# A nanobody against ClpS, mutation by mutation

The binder covers a patch of ClpS where one face of a helix lies beside a β-strand, with loops and the start of the chain at the rim. The target is the ATP-dependent Clp protease adaptor ClpS from Sciscionella, and the binder is a 126-residue nanobody (VHH). All structures and binding effects described here are computed, not measured.

Target sequence: MVRLSLISDDVNASEAVAYALHRVFGWSEGIAASYARRAHADGSVELGSYPERGEAEELAARLLAFGMLARITPEEATDA

Starting nanobody: QVQLVESGGGLVQAGDSLRLSCAASGRTSSIKAMAWFRQAPGKEREFVAAIEFVDDSTYYADSVRGRFTISKDNAKNTVNLRMNSLKSEDTAIYYCAASGIPMSELIPRPERYYYWGQGTQVTVSS

Residues are numbered sequentially along each chain, not by an antibody scheme. Each round mutates the current lead, the best nanobody so far, and is compared with it.

## Round 1: P102F/E105Y/Y114R

In the binder's CDR3, P102 rests against target W27 and Y35, while E105 has no steady partner. Binder Y114 lies against target M1 and P51 and hydrogen bonds to the S49 backbone. Would P102F/E105Y/Y114R hold the target more firmly?

No, the predicted hold is weaker. The model cannot place this variant reliably. Losing proline's rigid ring may unsettle the loop, but no single mutation can be blamed. The starting design remains the current lead.

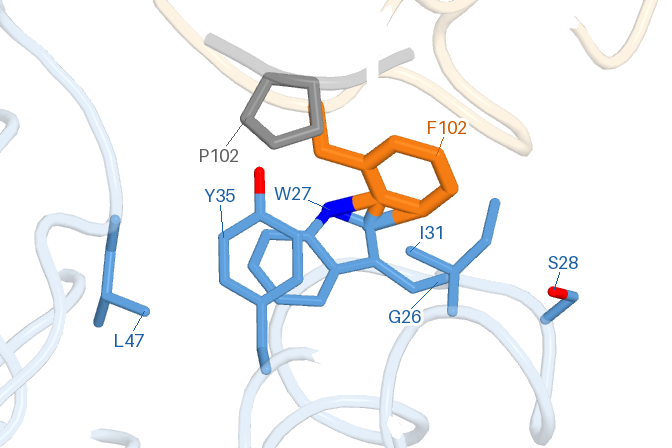
P102F near target W27 and Y35, with the old side chain in gray, the new one in orange and target residues in blue. Here and below, any dashes link polar atoms that lie close in one sampled model; the description keeps to bonds found in a majority of the models.

## Round 2: D55W

Binder D55, in CDR2, only grazes G30, I31 and S34 on the target helix. What is the call on D55W: keep, cut or indifferent?

Cut, as predicted binding worsens. No dependable pose emerges. A bulky indole may simply not fit where a small carboxylate skims the helix.

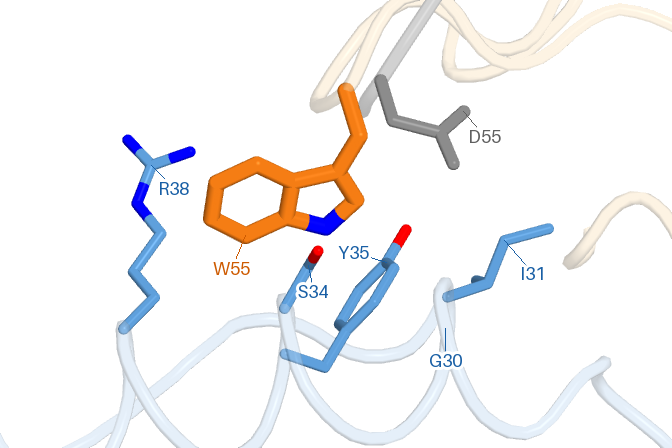
D55W beside target G30, I31 and S34.

## Round 3: V54I/P102F/E105Y

Binder V54, in CDR2, sits against target I31, S34 and Y35, and its backbone hydrogen bonds to R38. Binder P102 touches target W27 and Y35, while binder E105 has no lasting contact. What is the verdict on V54I/P102F/E105Y?

Detrimental, by prediction, and the binder's position is again uncertain. P102F/E105Y is shared with round 1, which casts suspicion on that pair without separating its members.

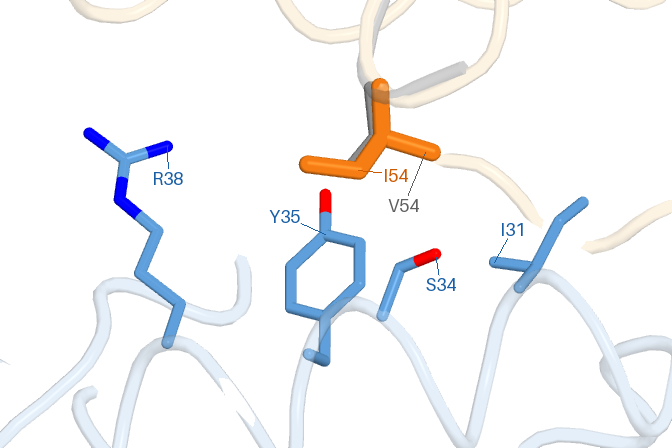
V54I with target I31, S34, Y35 and R38.

## Round 4: S30H/K32H

In the binder's CDR1, S30 brushes target E46, S49 and E75, and K32 forms a salt bridge with target E46. How does S30H/K32H alter recognition of the target?

Predicted recognition improves greatly, and this becomes the current lead. Binder H30 lies against target R3 and E46, hydrogen bonding to E46. Binder H32 hydrogen bonds to target Y35 and E46 and nestles against both, as well as L47 and G48.

Histidine offers a flat ring that can both donate and accept hydrogen bonds. That probably suits this junction of helix and strand better than a short serine and a flexible lysine, although the two mutations share the credit.

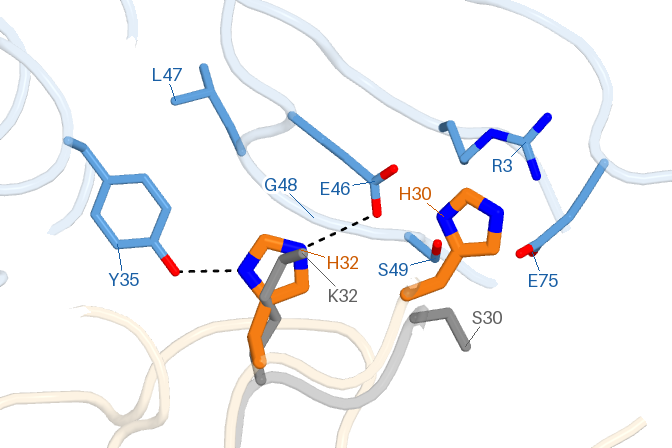
S30H/K32H among target R3, Y35, E46, L47 and G48.

## Round 5: H32Y/V54I

Binder H32 links target Y35 to the strand at E46, and binder V54 now touches target I31, S34, Y35 and R38. What is the binding consequence of H32Y/V54I?

Predicted binding is greatly reduced, with no trustworthy pose. Tyrosine is longer than histidine and cannot reproduce its hydrogen-bond geometry, making H32Y the likelier cause, though it is not tested alone.

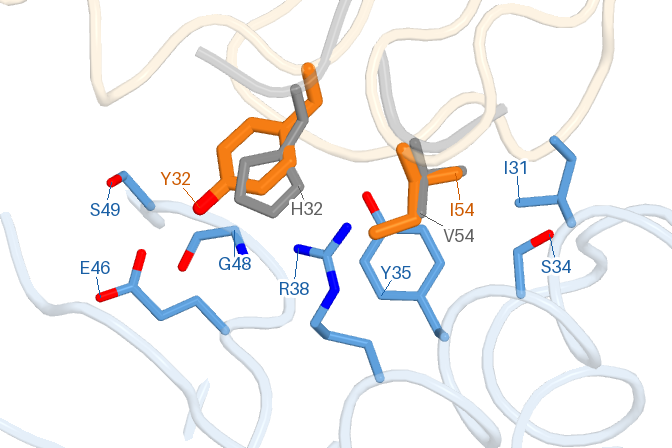
H32Y/V54I with target I31, S34, Y35, R38 and E46.

## Round 6: I101T

Binder I101, in CDR3, leans on G48 and Y50 of the target strand. Would I101T give a firmer grip?

No, the modelled grip is looser. Binder T101 still meets target Y50 but no longer G48. The smaller, more polar side chain probably covers the strand less well in this setting, and the current lead stays.

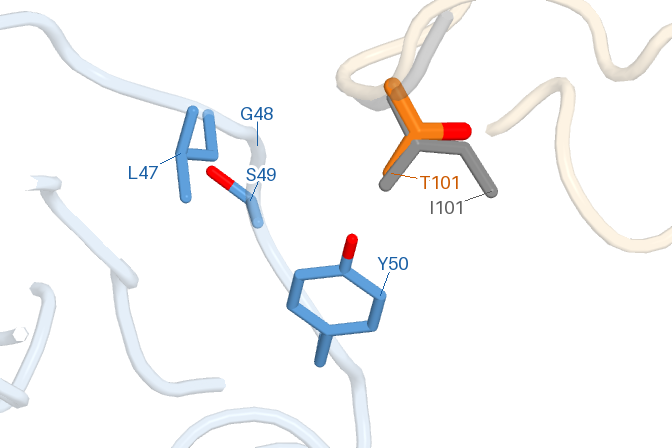
I101T beside target G48 and Y50.

## Round 7: S104R

Binder S104, also in CDR3, has no steady contact with the target. Keep, cut or indifferent on S104R?

Cut, since predicted binding worsens sharply. The model finds no convincing placement. Serine lies near the target loop around W27 and S28, where a long, charged arginine may lack room. A position without contacts is not necessarily free to change.

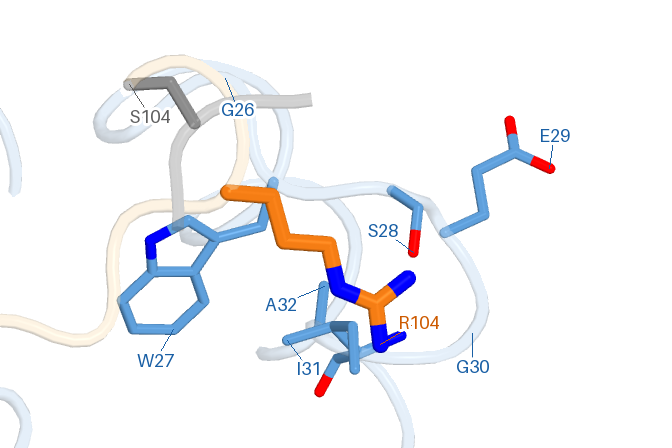
S104R laid onto the earlier design's pose, near target W27, S28 and E29.

## Round 8: G100R/I101V/P102M

Binder G100 makes a backbone-to-backbone hydrogen bond with target S49. Next along CDR3, I101 touches target G48 and Y50, and P102 touches target W27 and Y35. What is the verdict on G100R/I101V/P102M?

Strongly detrimental in the prediction, with no settled pose. Adding a charge, trimming a side chain and removing proline's constraint all at once may disturb how this segment meets the strand. Their separate effects are unknown.

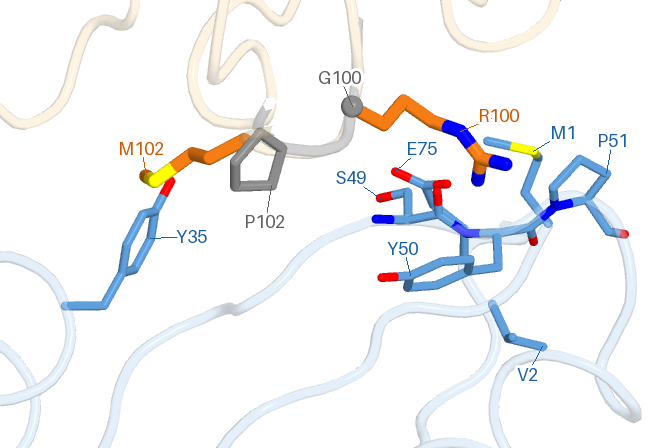
G100R and P102M laid onto the earlier design's pose, near target M1, Y35, S49 and Y50.

## Round 9: V54I/G100L/I101T

Binder V54 lies on the target helix from I31 to R38. On the strand, binder G100 pairs with the target S49 backbone, and binder I101 covers target G48 and Y50. How does V54I/G100L/I101T change recognition?

Computed recognition improves, and all three mutations pass into the current lead. Binder L100 keeps the backbone bond and adds side-chain contact with target M1 and S49, while T101 touches target Y50. Binder I54 retains target S34, Y35 and R38, including the backbone bond, but leaves I31.

Elsewhere, binder D55 settles against target S34. Binder R112 loses its salt bridge to target E55, and binder Y114 leaves target P51.

Since I101T alone is unfavorable, the gain plausibly comes from leucine's added surface, from I54, or from the combination. The result also suggests that V54I need not be the culprit in rounds 3 and 5.

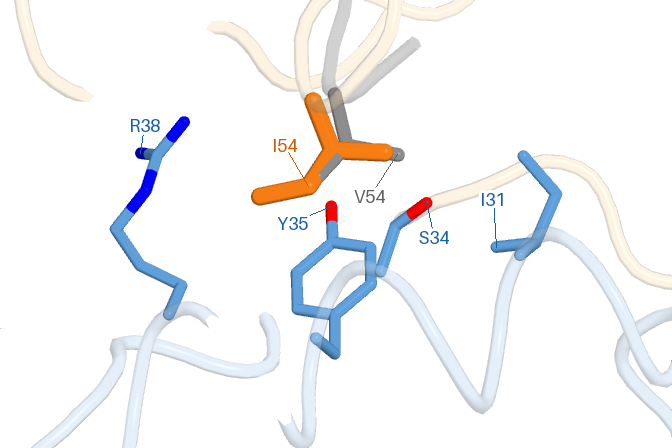
V54I against target I31, S34, Y35 and R38.

## Round 10: I54L

Binder I54 contacts target S34, Y35 and R38, with its backbone hydrogen bonded to R38. What does I54L mean for binding?

Predicted binding is reduced. Leucine touches the same residues, but the backbone bond disappears. Binder E52 gains a hydrogen bond to target Y35, while binder H32 loses its bond to target E46. Valine and isoleucine both branch at the β-carbon, a shape that may help position the backbone for R38. I54 stays.

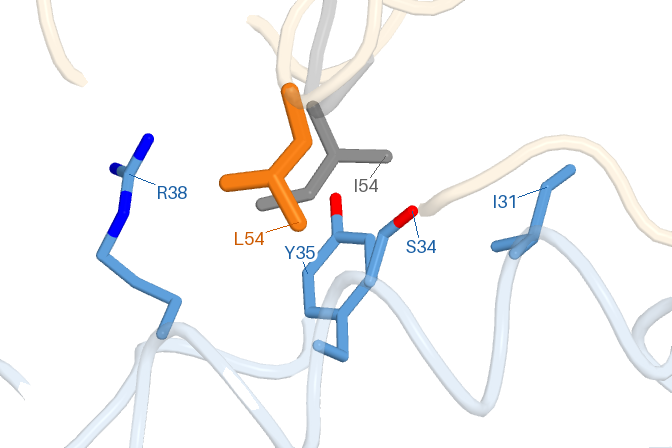
I54L with target S34, Y35 and R38.

## Round 11: H30D

Binder H30 now touches and hydrogen bonds to both target R3 and E46. Would H30D hold on more tightly?

No, less tightly in the model. Aspartate makes a salt bridge with target R3 but brings negative charge close to E46 and E75. The bonds from binder H32 to target E46 and from the binder I54 backbone to target R38 also vanish. Repulsion probably outweighs the new salt bridge, so H30 is retained.

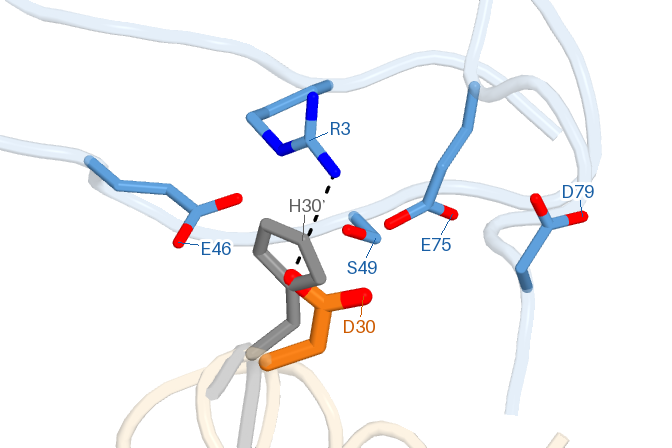
H30D among target R3, E46 and E75.

## Round 12: E52G

Binder E52, in CDR2, rests on target I31. Is E52G one to keep, to cut or to shrug at?

Cut, because computed binding falls steeply. Glycine has no steady target contact. Binder P102 picks up target L47, but binder H32, I54 and D55 lose their hydrogen bonds to target E46, R38 and S34, respectively. Such scattered losses suggest that glutamate supports the loop's placement as well as covering I31.

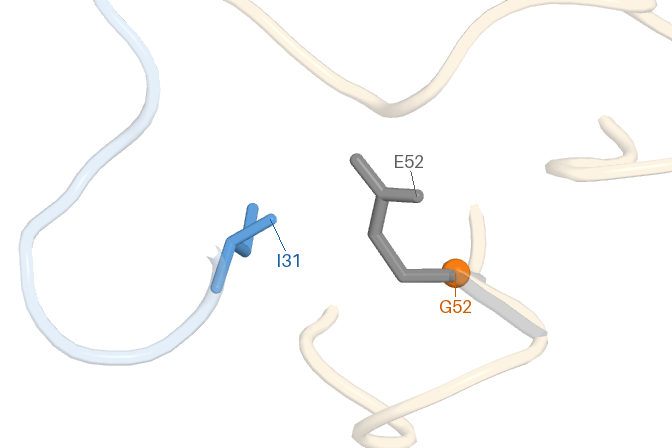
E52G beside target I31.

## Round 13: H30R/I54V/Y59W

Binder H30 bonds to target R3 and E46, binder I54 lies against the helix, and binder Y59 in CDR2 skims target S28 and I31. What is the verdict on H30R/I54V/Y59W?

The prediction is detrimental. Binder R30 forms a salt bridge with target E75 but presses against the like-charged R3, and binder H32 loses its bond to target E46. Binder V54 preserves the helix contacts, and W59 remains peripheral.

The charge conflict is the most plausible cause, though it is not isolated. With round 11, it suggests that either charge meets an unfriendly neighbor here.

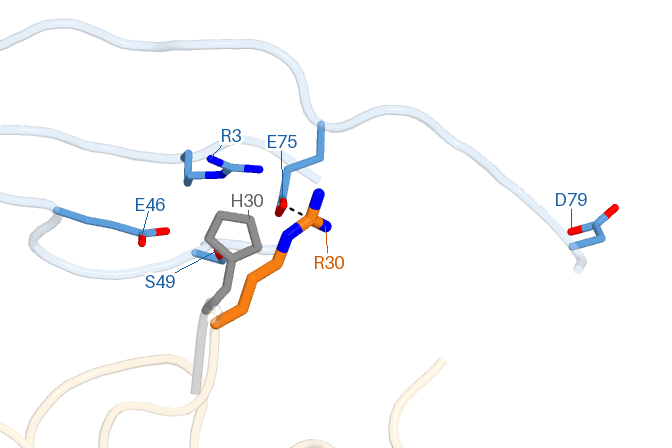
H30R among target R3, E46 and E75.

## Round 14: H30Y/T101Q/P102M

Binder H30 spans target R3 and E46, binder T101 touches target Y50, and binder P102 meets target W27 and Y35. How does H30Y/T101Q/P102M affect recognition?

Modelled recognition worsens greatly, and no reliable arrangement is found. Larger side chains may disrupt both CDR1 and CDR3, but the contacts cannot show which mutation matters. The current lead stands.

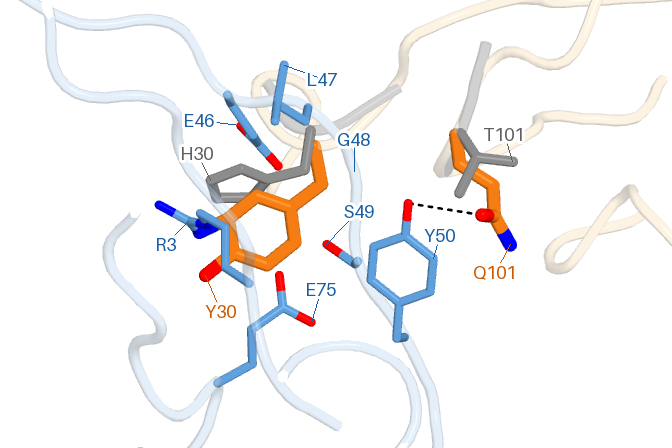
H30Y and T101Q near target R3, E46, G48 and Y50.

## Round 15: Y114N

In the current lead, binder Y114 in CDR3 touches only target M1. What is the consequence of Y114N for binding?

Predicted binding is enhanced, and the mutation is carried forward. Asparagine makes no steady target contact. Instead, binder S104 now lies against target W27 and hydrogen bonds to the S28 backbone. Removing the large ring may let CDR3 settle differently, though the contacts do not establish how.

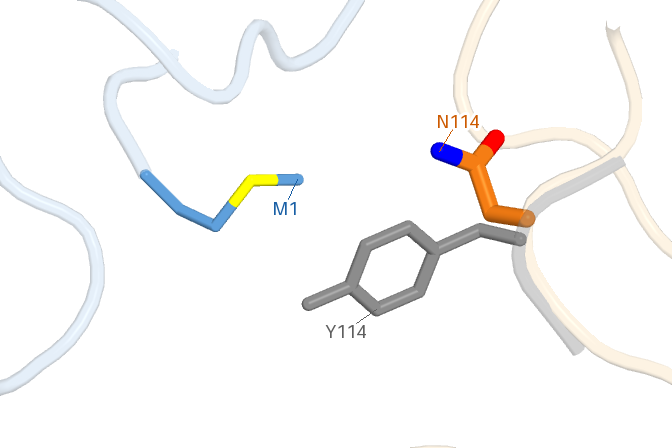
Y114N near target M1.

## Round 16: E52Q/P102R

Binder E52 contacts target I31, and binder P102 sits against the aromatic rings of target W27 and Y35. Would E52Q/P102R bind more firmly?

No, it is predicted to bind far less firmly, and its pose is unresolved. A long, charged arginine seems a poor substitute for a compact proline here, but neutralizing E52 may also contribute. Neither mutation is kept.

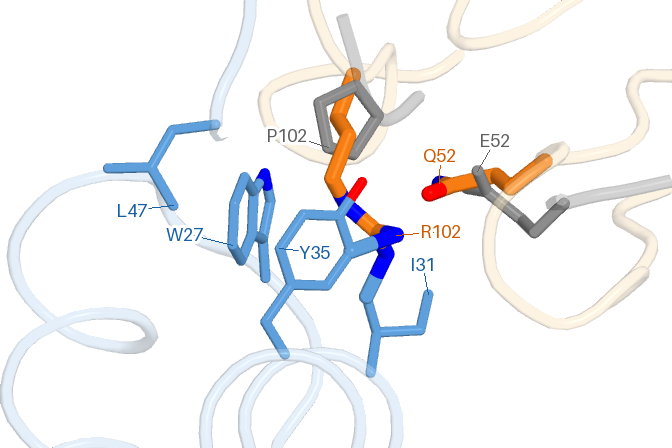
E52Q/P102R with target W27, I31 and Y35.

## The resulting design

The overall best is the round 15 design, carrying S30H/K32H/V54I/G100L/I101T/Y114N. Its predicted binding is far better than that of the starting nanobody, and its interface is modelled with confidence.

Final nanobody: QVQLVESGGGLVQAGDSLRLSCAASGRTSHIHAMAWFRQAPGKEREFVAAIEFIDDSTYYADSVRGRFTISKDNAKNTVNLRMNSLKSEDTAIYYCAASLTPMSELIPRPERYNYWGQGTQVTVSS

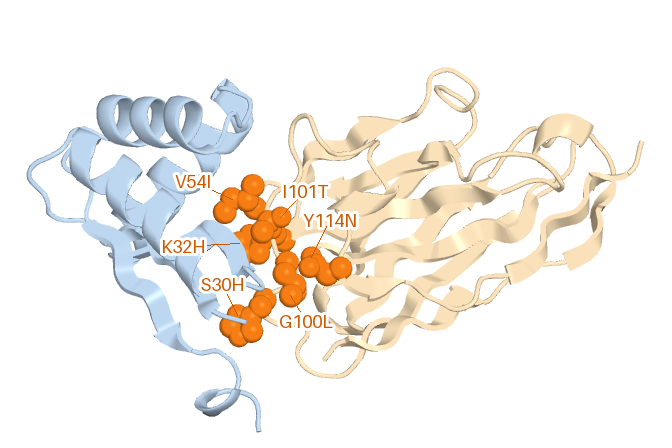
The final complex, with the target in pale blue, the binder in pale orange and side chains that differ from the start as orange spheres.

## What this target wants

In CDR1, the predictions favor histidines at binder positions 30 and 32, the first facing target R3 and E46 and the second joining target Y35 to the strand. Charged residues at 30 fare worse, as do variants with tyrosine at either position. At the rim, binder R27 forms a salt bridge with target E75, but it is never varied.

Along the target helix, the predictions favor glutamate at binder position 52 against I31, and a β-branched hydrophobic residue at 54 with its backbone bonded to R38. Binder D55 hydrogen bonds to target S34. Glycine at 52, leucine at 54 and tryptophan at 55 are each disfavored.

In CDR3, the favored design pairs the backbone of L100 with target S49 and sets T101 against target G48 and Y50, although threonine helps only as part of a combination, if at all. Proline at binder position 102 appears suited to target W27 and Y35: every variant replacing it scores worse, though always alongside other mutations. Finally, the predictions favor small, polar serine over arginine at binder position 104, beside target W27 and S28, and asparagine over tyrosine at 114, even at the cost of a direct contact.